The starting design is an antibody Fv directed against a toxin-antitoxin system TumE family protein from Thiothrix lacustris. It has no well-defined modelled position on this target, so none of its contacts can be assigned with confidence. All structures and binding outcomes described here come from computation, not measurement.

The target sequence is: MAYNTMMKAKKLLDSKHAFDDGAIQQLVIWDLPKPVFGSQHHYKYSLYYGKNGERIVGYDNERGKGDHKHIHGQEYPYTFSGLDVLVRDFLDDVKRVKHER

The starting design is: VH: EVQLVESGGGLVQPGRSLRLSCAASGFTFSKFDVHWARQVPGKGLEWVSGIKYDGSIIEYADSVKGRFAMSRDNAKNSLYLEMNSLRTEDTALYYCAKMPNWDGSDSEEGKEVWGQGTTVTVSS VL: DIQMTQSPSSLSASVGDRVTITCRASQSIKLHLSWYQQKPGKAPKLLINSALIQQSGVPPWFSGSGSGTDFTLTISSLQPEDFATYYCQQTSNDQWTFGQGTKVEIK

Co-folded model of the target and the binder:
């Protein structure tokens, strides 16, 4: 299985949690065989926290836009510094927006 | 209730064979990869073997490869480990375990589960 | 084959202490690392999956960090119920490899 993943995308993280207040948190990370267009690394990711169909916190590098994040509908550039930092930064932002209420 | 229950352990002589079973209940067995692990009392955990949800891939630890055969019967919600050419170092508590399902829910079905274990003693 | 080196093999600590346990993989396993707690006579309990994701029902003073080859389990304030043996586990390549364990004992 490992030797096949050198030629194919491999899912590294696929986590989804539904909170009591109806919020949803979803983390998906793929390790790709080639660098992601617009990024300087091999990981394609979509990290989401939202409620009632509205994204409140998002981190992604899809559609050739490079690494970026969304907070309350505003888009910001994001500097990728590793998988663990990526996930930690996302979870910290989620924690921060939960405390704003 | 999500459960895994091991059975078939016992006392056997070196060179003999034993078949372990693991009965699954409370979840859709065919959705999950499952594994055997073992532990000598007072010692660390050791992986033994694993099988994909559909039986397509079976992997073994080097220490048991060629002697143990793992299989699953999804229609019977059962996992098996046939242990041949047993050695004294195979003496351990044997667990079956299922991997968490990452479908994004906190459901009881999606959580990692370990059985209580069944003891295998290989001694002359 | 992927080897997991867990450190330390044992430690003594007091309630309220910050405890750090490390694992090193012999090659990159990206995020495919889990942390387990095991108490005597019990099956292992999953604390952290995918290196970073705290499992439901796990106390908030447990956290995981790292990716690639170096991983850390942190217990930010050790509680009486946390005296146990801890294992890391790599899950890449459809195989498991456990670290040798870290026994956390009362001082």
């Amino acid at each position: 299985m490992a030797y096949n993943t050198m030629m194919k995308a491999k899912k590294l993280l696929d986590s989804k949690h539904a909170f009591d207040d109806g919020a949803i948190q979803q983390l998906v990370i793929w390790d790709l065989p080639k660098p992601v267009f617009g990024s300087q690394h091999h990981y394609k990711y979509s990290l989401y926290y939202g409620k009632n169909g509205e994204r409140i916190v998002g981190y992604d590098n899809e559609r050739g836009k490079g690494d970026h994040k969304h907070i309350h509908g505003q888009e910001y550039p994001y500097t990728f510094s590793g998988l663990d930092v990526l996930v930690r930064d996302f979870l910290d932002d989620v924690k921060r927006v939960k405390h704003e209420r | 209730e999500v459960q895994l229950v091991e059975s078939g352990g016992g006392l056997v002589q070196p060179g003999r064979s034993l078949r372990l079973s693991c009965a699954a209940s409370g979840f859709t067995f065919s959705k999950f990869d499952v594994h055997w692990a073992r532990q000598v009392p007072g010692k660390g955990l050791e992986w033994v073997s694993g099988i994909k949800y559909d039986g397509s891939i079976i992997e073994y630890a080097d220490s048991v490869k060629g002697r143990f055969a793992m299989s699953r019967d999804n229609a019977k919600n059962s996992l098996y480990l046939e242990m041949n050419s047993l050695r004294t170092e195979d003496t351990a508590l044997y667990y079956c375990a299922k991997m968490p399902n990452w479908d994004g829910s906190d459901s009881e079905e999606g959580k990692e589960v370990w059985g209580q274990g069944t003891t295998v003693t290989v001694s002359s | 084959d992927i080897q997991m080196t867990q450190s330390p093999s044992s430690l003594s600590a007091s309630v309220g202490d910050r405890v750090t346990i490390t694992c090193r993989a012999s090659q990159s396993i990206k995020l495919h690392l889990s942390w387990y707690q095991q108490k005597p006579g019990k099956a292992p309990k999953l604390l952290i999956n995918s290196a970073l994701i705290q499992q439901s029902g796990v106390p908030p003073w447990f956290s995981g960090s790292g990716s690639g080859t170096d991983f850390t389990l942190t217990i930010s304030s050790l509680q009486p119920e946390d005296f146990a043996t801890y294992y890391c586990q790599q899950t890449s390549n459809d195989q498991w490899t456990f670290g040798q364990g870290t026994k956390v004992e009362i001082k």

Binder residues carry the prefix H: or L: for the heavy or light chain and are numbered sequentially along each, while target residues have no prefix. Each candidate is made from, and compared with, the best design so far, called the incumbent.

The first candidate, H:K31->S, replaces a CDR-H1 lysine that has no assignable partner. Against the incumbent, it is predicted to be worse. Serine removes a positive charge and much of the side chain's reach, but the pose remains uncertain and offers no explanation.

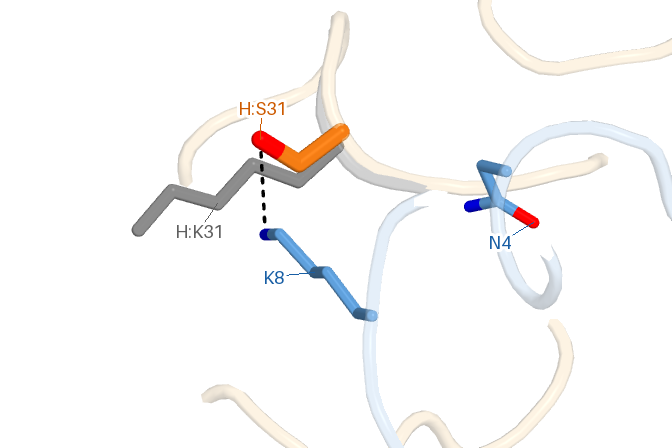
H:K31->S near target N4 and K8, with the old binder laid onto the new pose, the old side chain in gray, the new one in orange and target residues in blue. Throughout, dashed lines are the polar contacts of just the one model drawn; only those that persist from model to model count as bonds in the text.

L:L31->I alters a CDR-L1 leucine whose contacts are likewise unknown. The upshot is that predicted binding deteriorates. There is still no reliable pose, but since isoleucine keeps the size and hydrophobicity while branching closer to the backbone, shape may matter here.

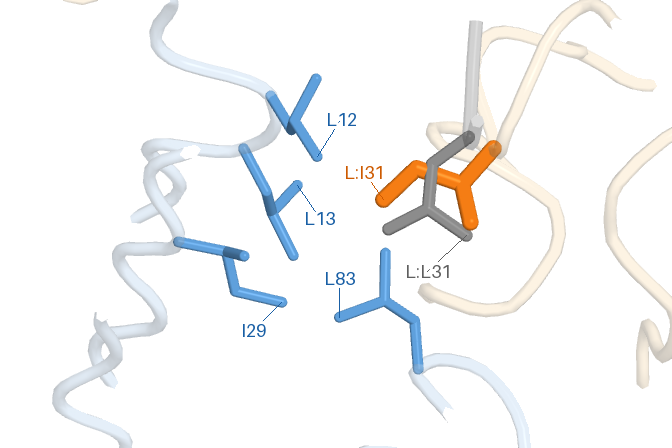
L:L31->I with target L12, L13, I29 and L83.

L:I53->Y puts an aromatic ring in place of a CDR-L2 isoleucine with no established contacts. This binder is predicted to underperform the incumbent. The larger, more polar residue may fit poorly, although the placement is too uncertain to show it.

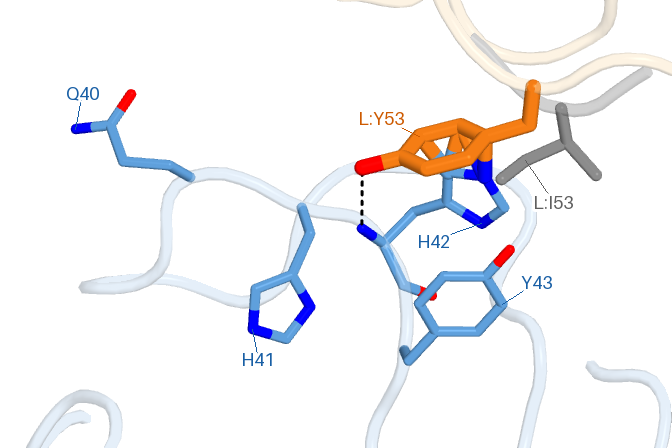
L:I53->Y near target Q40, H41, H42 and Y43, with the old binder laid onto the new pose.

L:L52->M changes the adjacent leucine, also without a known partner. Incorporating it is expected to leave affinity about the same, and the starting design stays. The pose is again unresolved, though a flexible hydrophobic residue of similar size is a plausible stand-in for leucine.

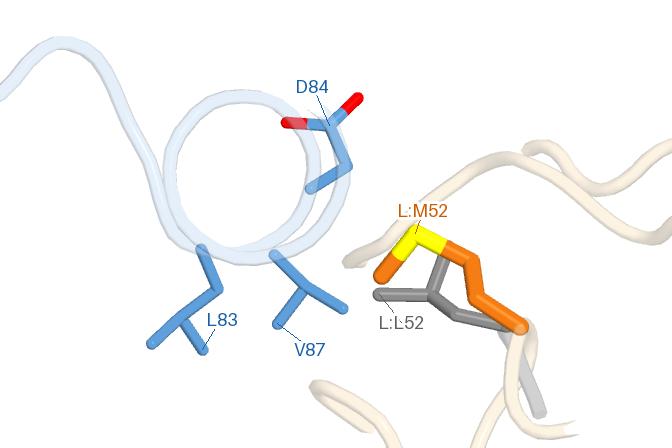
L:L52->M with target L83, D84 and V87.

L:L31->Y returns to the unplaced CDR-L1 leucine. Relative to the incumbent, the prediction is worse. No trustworthy contacts emerge, but tyrosine, like isoleucine, departs from a leucine shape that this position may prefer.

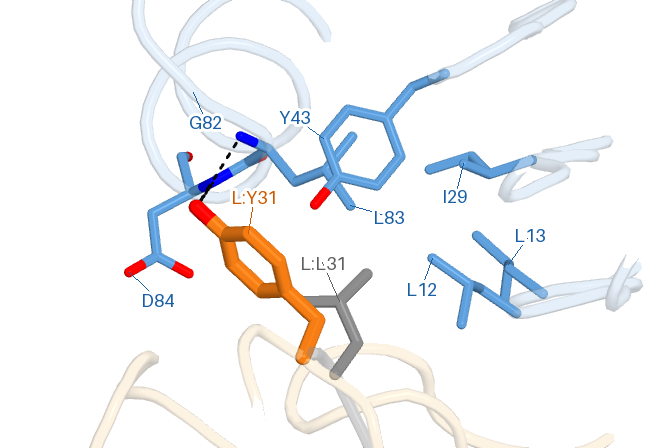
L:L31->Y with target L12, L13, I29, Y43 and L83.

H:W102->Q exchanges a CDR-H3 tryptophan, again without assignable contacts, for a smaller polar residue. Here predicted binding improves, and the candidate becomes the incumbent. The binder now has a defined pose, in which H:Q102 only grazes D14 on a target strand. So slight a contact hardly explains the gain, and removing a bulky ring that hindered docking may matter more.

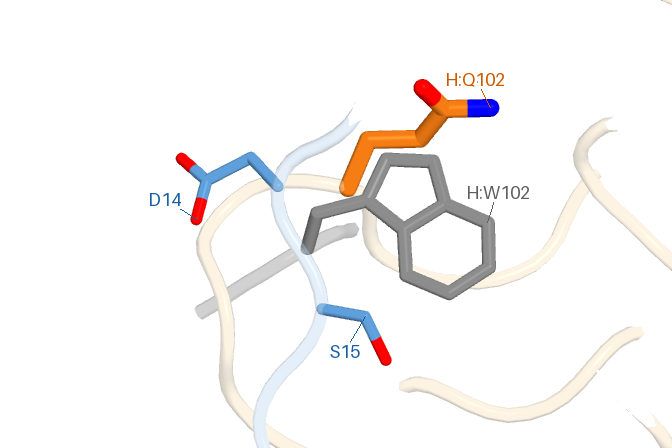
H:W102->Q with target D14 and S15.

The next candidate is L:H32->K/L:I53->L/L:N93->D. In the incumbent, L:H32 rests on L12, L:I53 rests on L13, and L:N93 in CDR-L3 makes no lasting contact. This binder is predicted to outbind the incumbent, and all three substitutions are carried forward. L:K32 brushes K11 and L12, L:L53 keeps the contact with L13, and L:D93 remains unengaged. Meanwhile L:L52 gains packing against R88 in the target helix. Leucine at L:53 may seat CDR-L2 better between strand and helix, but no single substitution can be credited.

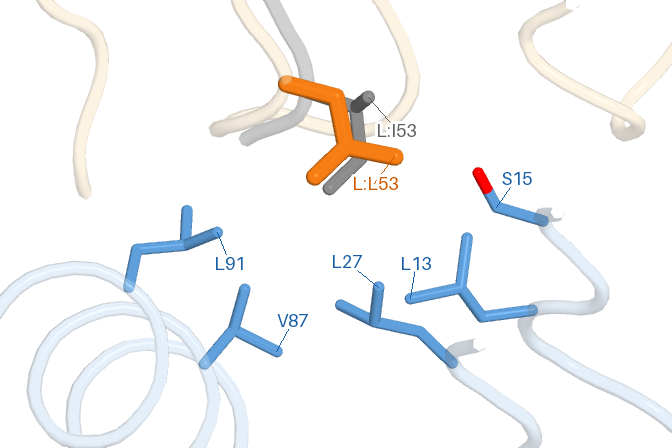
L:I53->L with target L13, S15, L27, V87 and L91.

L:L31->F enlarges a leucine that now lies against the helical residue L83. Incorporating it is predicted to reduce affinity sharply. The phenylalanine reaches L12, L13 and I29 as well as L83, but the pose shifts. Although H:G104 gains a backbone-to-backbone hydrogen bond with A18, L:K30 loses its salt bridge with D31, and L:L52 leaves D84 and R88. The ring apparently finds extra hydrophobic contact at the expense of its neighbours. Together with the isoleucine and tyrosine results, this suggests that the site selects for leucine's shape as well as its hydrophobicity.

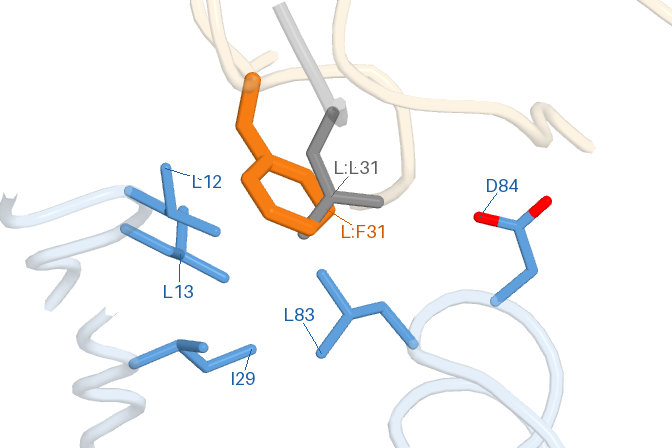
L:L31->F with target L12, L13, I29, L83 and D84.

L:L53->Q places an amide where leucine packs against L13. Compared with the incumbent, it is predicted to be far worse, and the binder no longer docks in a dependable way. Glutamine is similar in length, so the likely cost is a polar group pressed against a hydrophobic surface. The earlier tyrosine result is also consistent with a preference for an aliphatic side chain.

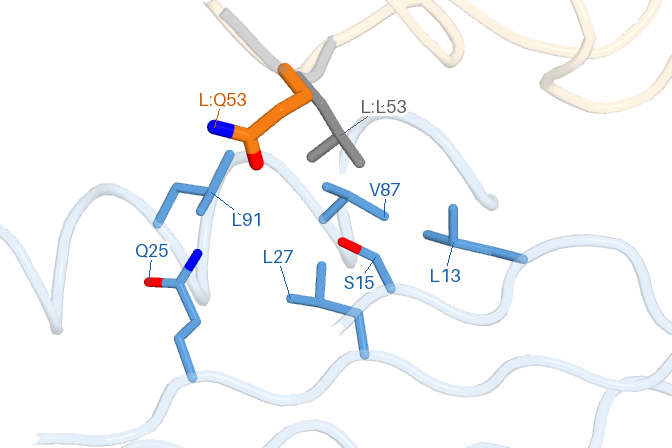
L:L53->Q near target L13, L27, V87 and L91, with the variant laid onto the earlier design's pose.

H:Q102->K/H:D103->N/L:L52->R changes charge at three positions. H:Q102 lightly touches L12 in the incumbent, H:D103 skims D14 and S15, and L:L52 lies along the helix at D84, V87 and R88. The result is that predicted binding deteriorates greatly, and the defined pose disappears. Arginine at L:52 could in principle pair with D84, but it would also bring positive charge near R88 and the nonpolar V87. That is a plausible cause, though the heavy-chain substitutions may contribute.

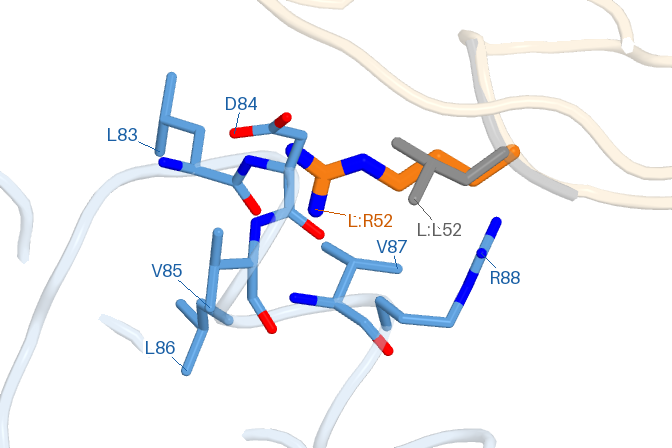
L:L52->R near target L83, D84, V87 and R88, with the variant laid onto the earlier design's pose.

H:G104->S/L:K32->R/L:L52->F enlarges three residues. The glycine has marginal contact with S15 and K16, the lysine with K11 and L12, and the leucine packs on D84, V87 and R88. This binder is predicted to underperform the incumbent by a wide margin. H:S104 just reaches D14, while L:R32 forms a hydrogen bond to the K11 backbone but sits close to the like charge of K10. L:F52 retains only V87. Repulsion and reduced helix packing are both credible causes, as is the loss of glycine's flexibility, and the candidate does not separate them.

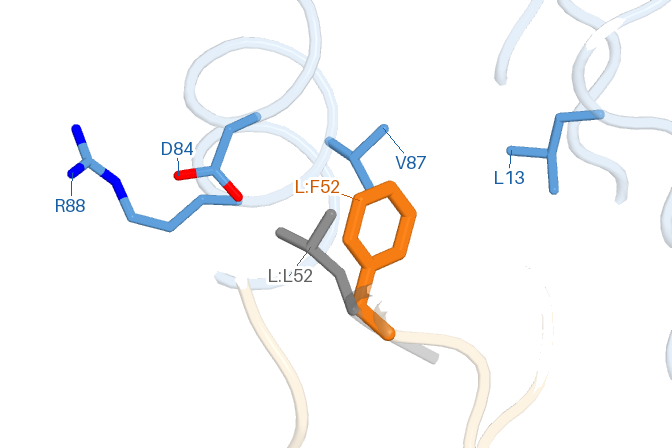
L:L52->F with target L13, D84, V87 and R88.

L:S92->Y replaces a CDR-L3 serine that makes no consistent contact. Incorporating it is predicted to boost affinity, and it joins the incumbent. L:Y92 packs against K10 and forms a backbone hydrogen bond to it, although L:L52 loses its contact with V87. An aromatic face suits the long aliphatic stem of lysine, so the gain probably comes from engaging a part of the strand that serine could not reach.

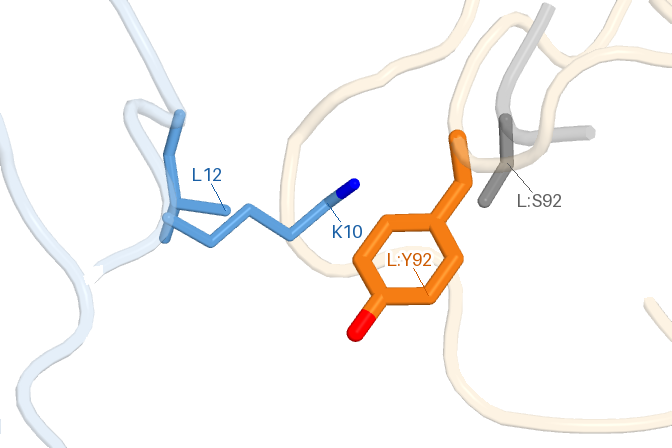
L:S92->Y with target K10 and L12.

H:D103->N neutralises an aspartate that now rests against D14. Against the incumbent, it is predicted to be about equivalent and is not retained. The asparagine makes only glancing contact with K11 and D14. Any relief of repulsion between the aspartates may be offset by looser packing, or charge may simply matter little here. The result also suggests that this substitution alone did not cause the earlier loss with H:Q102->K/H:D103->N/L:L52->R.

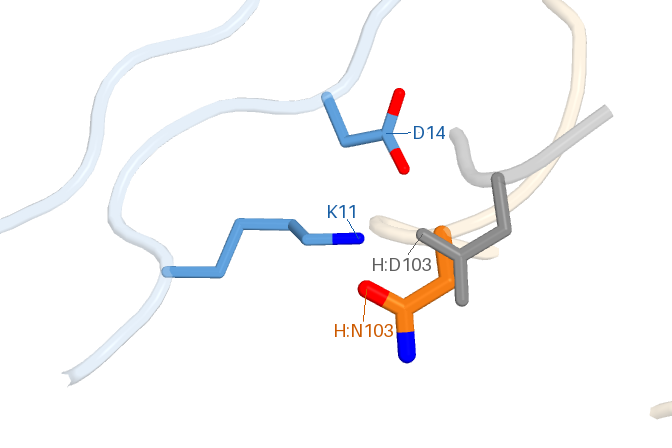
H:D103->N with target K11 and D14.

L:Y92->W enlarges the ring of the residue that packs on K10 and hydrogen-bonds to it. On balance, predicted binding holds steady, and tyrosine stays. Tryptophan covers K10 and L12 without that hydrogen bond, while L:K32 gains one to the K11 backbone and L:L52 recovers V87. These changes appear to cancel, suggesting that aromatic packing on K10 matters more than the choice between the two rings.

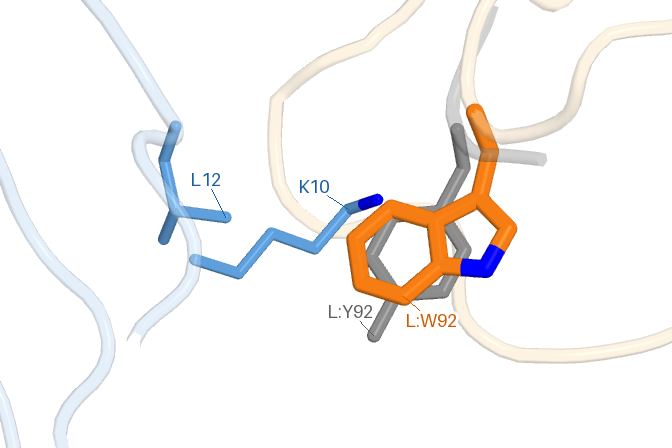
L:Y92->W with target K10 and L12.

L:K30->T/L:L52->F/L:L53->V alters both CDR-L1 and CDR-L2. L:K30 packs against L12, Y43 and L83, forms a salt bridge with D31 and hydrogen-bonds to Y43. L:L52 contacts D84 and R88, and L:L53 contacts L13. This binder is predicted to fall far below the incumbent, and it has no reliable pose. Threonine has neither the reach nor the charge to replace lysine, making it a natural suspect. However, valine shortens the side chain facing L13, and L:F52 has already appeared in a much poorer candidate, so the cause may be shared.

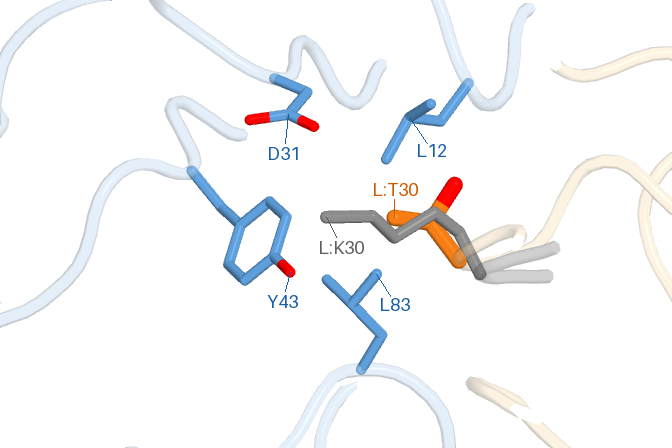
L:K30->T with target L12, D31, Y43 and L83.

H:D103->Y/H:S105->A/L:L52->F replaces the aspartate lying on D14, a CDR-H3 serine with no steady partner, and the leucine on D84 and R88. Incorporating these is expected to reduce affinity severely. H:Y103 only grazes K11 and D14, and H:A105 remains unengaged. L:F52 now packs on L13, L27 and V87 in place of D84 and R88, and L:K30 loses L83. The ring may be drawn toward the hydrophobic patch and disturb the light chain's seating. Every candidate containing it fares far worse, but it is never tested alone.

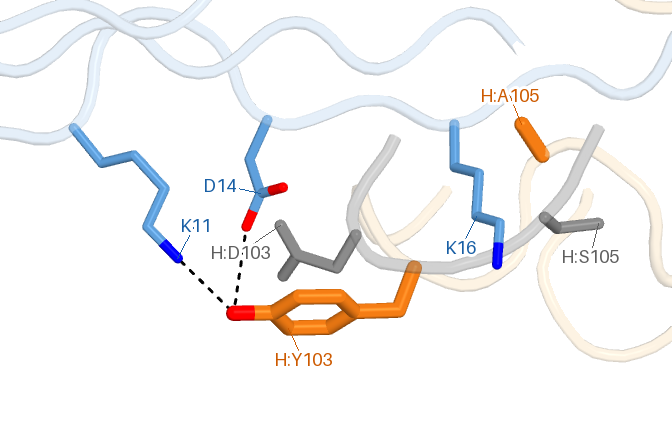
H:D103->Y/H:S105->A with target K11, D14 and K16.

The best design overall is therefore H:W102->Q/L:H32->K/L:I53->L/L:N93->D/L:S92->Y, which is predicted to bind far better than the start and has a confidently modelled interface.

Its sequence is: VH: EVQLVESGGGLVQPGRSLRLSCAASGFTFSKFDVHWARQVPGKGLEWVSGIKYDGSIIEYADSVKGRFAMSRDNAKNSLYLEMNSLRTEDTALYYCAKMPNQDGSDSEEGKEVWGQGTTVTVSS VL: DIQMTQSPSSLSASVGDRVTITCRASQSIKLKLSWYQQKPGKAPKLLINSALLQQSGVPPWFSGSGSGTDFTLTISSLQPEDFATYYCQQTYDDQWTFGQGTKVEIK

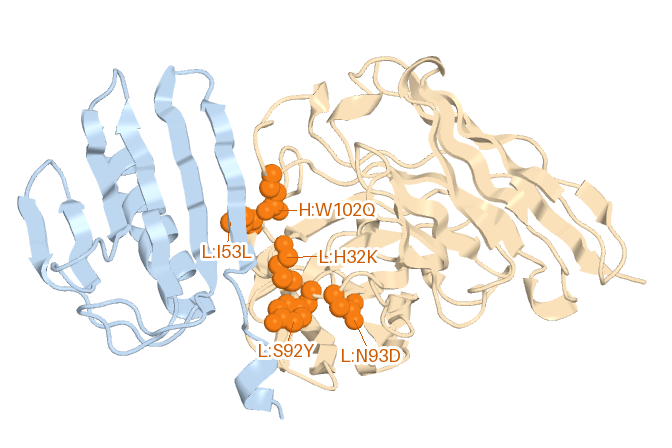
The whole final complex, with the target in pale blue, the binder in pale orange and the side chains that differ from the start as orange spheres.

The predictions favor a binder whose light chain spans the target's K10 to L13 strand segment and the helix bearing L83, D84 and R88. At L:30 they point to lysine, whose stem packs among L12, Y43 and L83 while its charged tip pairs with D31. They favor leucine at L:31 against L83, at L:53 against L13, and at L:52 against D84 and R88, where methionine is tolerated in the starting design. An aromatic residue at L:92, either tyrosine or tryptophan, covers K10. L:K32 adds packing on L12, and the framework residue L:S67, never varied, hydrogen-bonds to D84.

The heavy chain contributes less, with H:D103 on D14 and H:D106 on H17. Glutamine is preferred to tryptophan at H:102, and aspartate or asparagine serves at H:103. The predictions argue against aromatic residues or isoleucine at L:31, glutamine or tyrosine at L:53, and serine at H:31. On the weaker evidence of combined substitutions, they also discourage phenylalanine or arginine at L:52, arginine at L:32 near K10, and shortening L:K30. Added bulk is favored where it reaches unused surface, as at K10, and disfavored where it displaces existing contacts.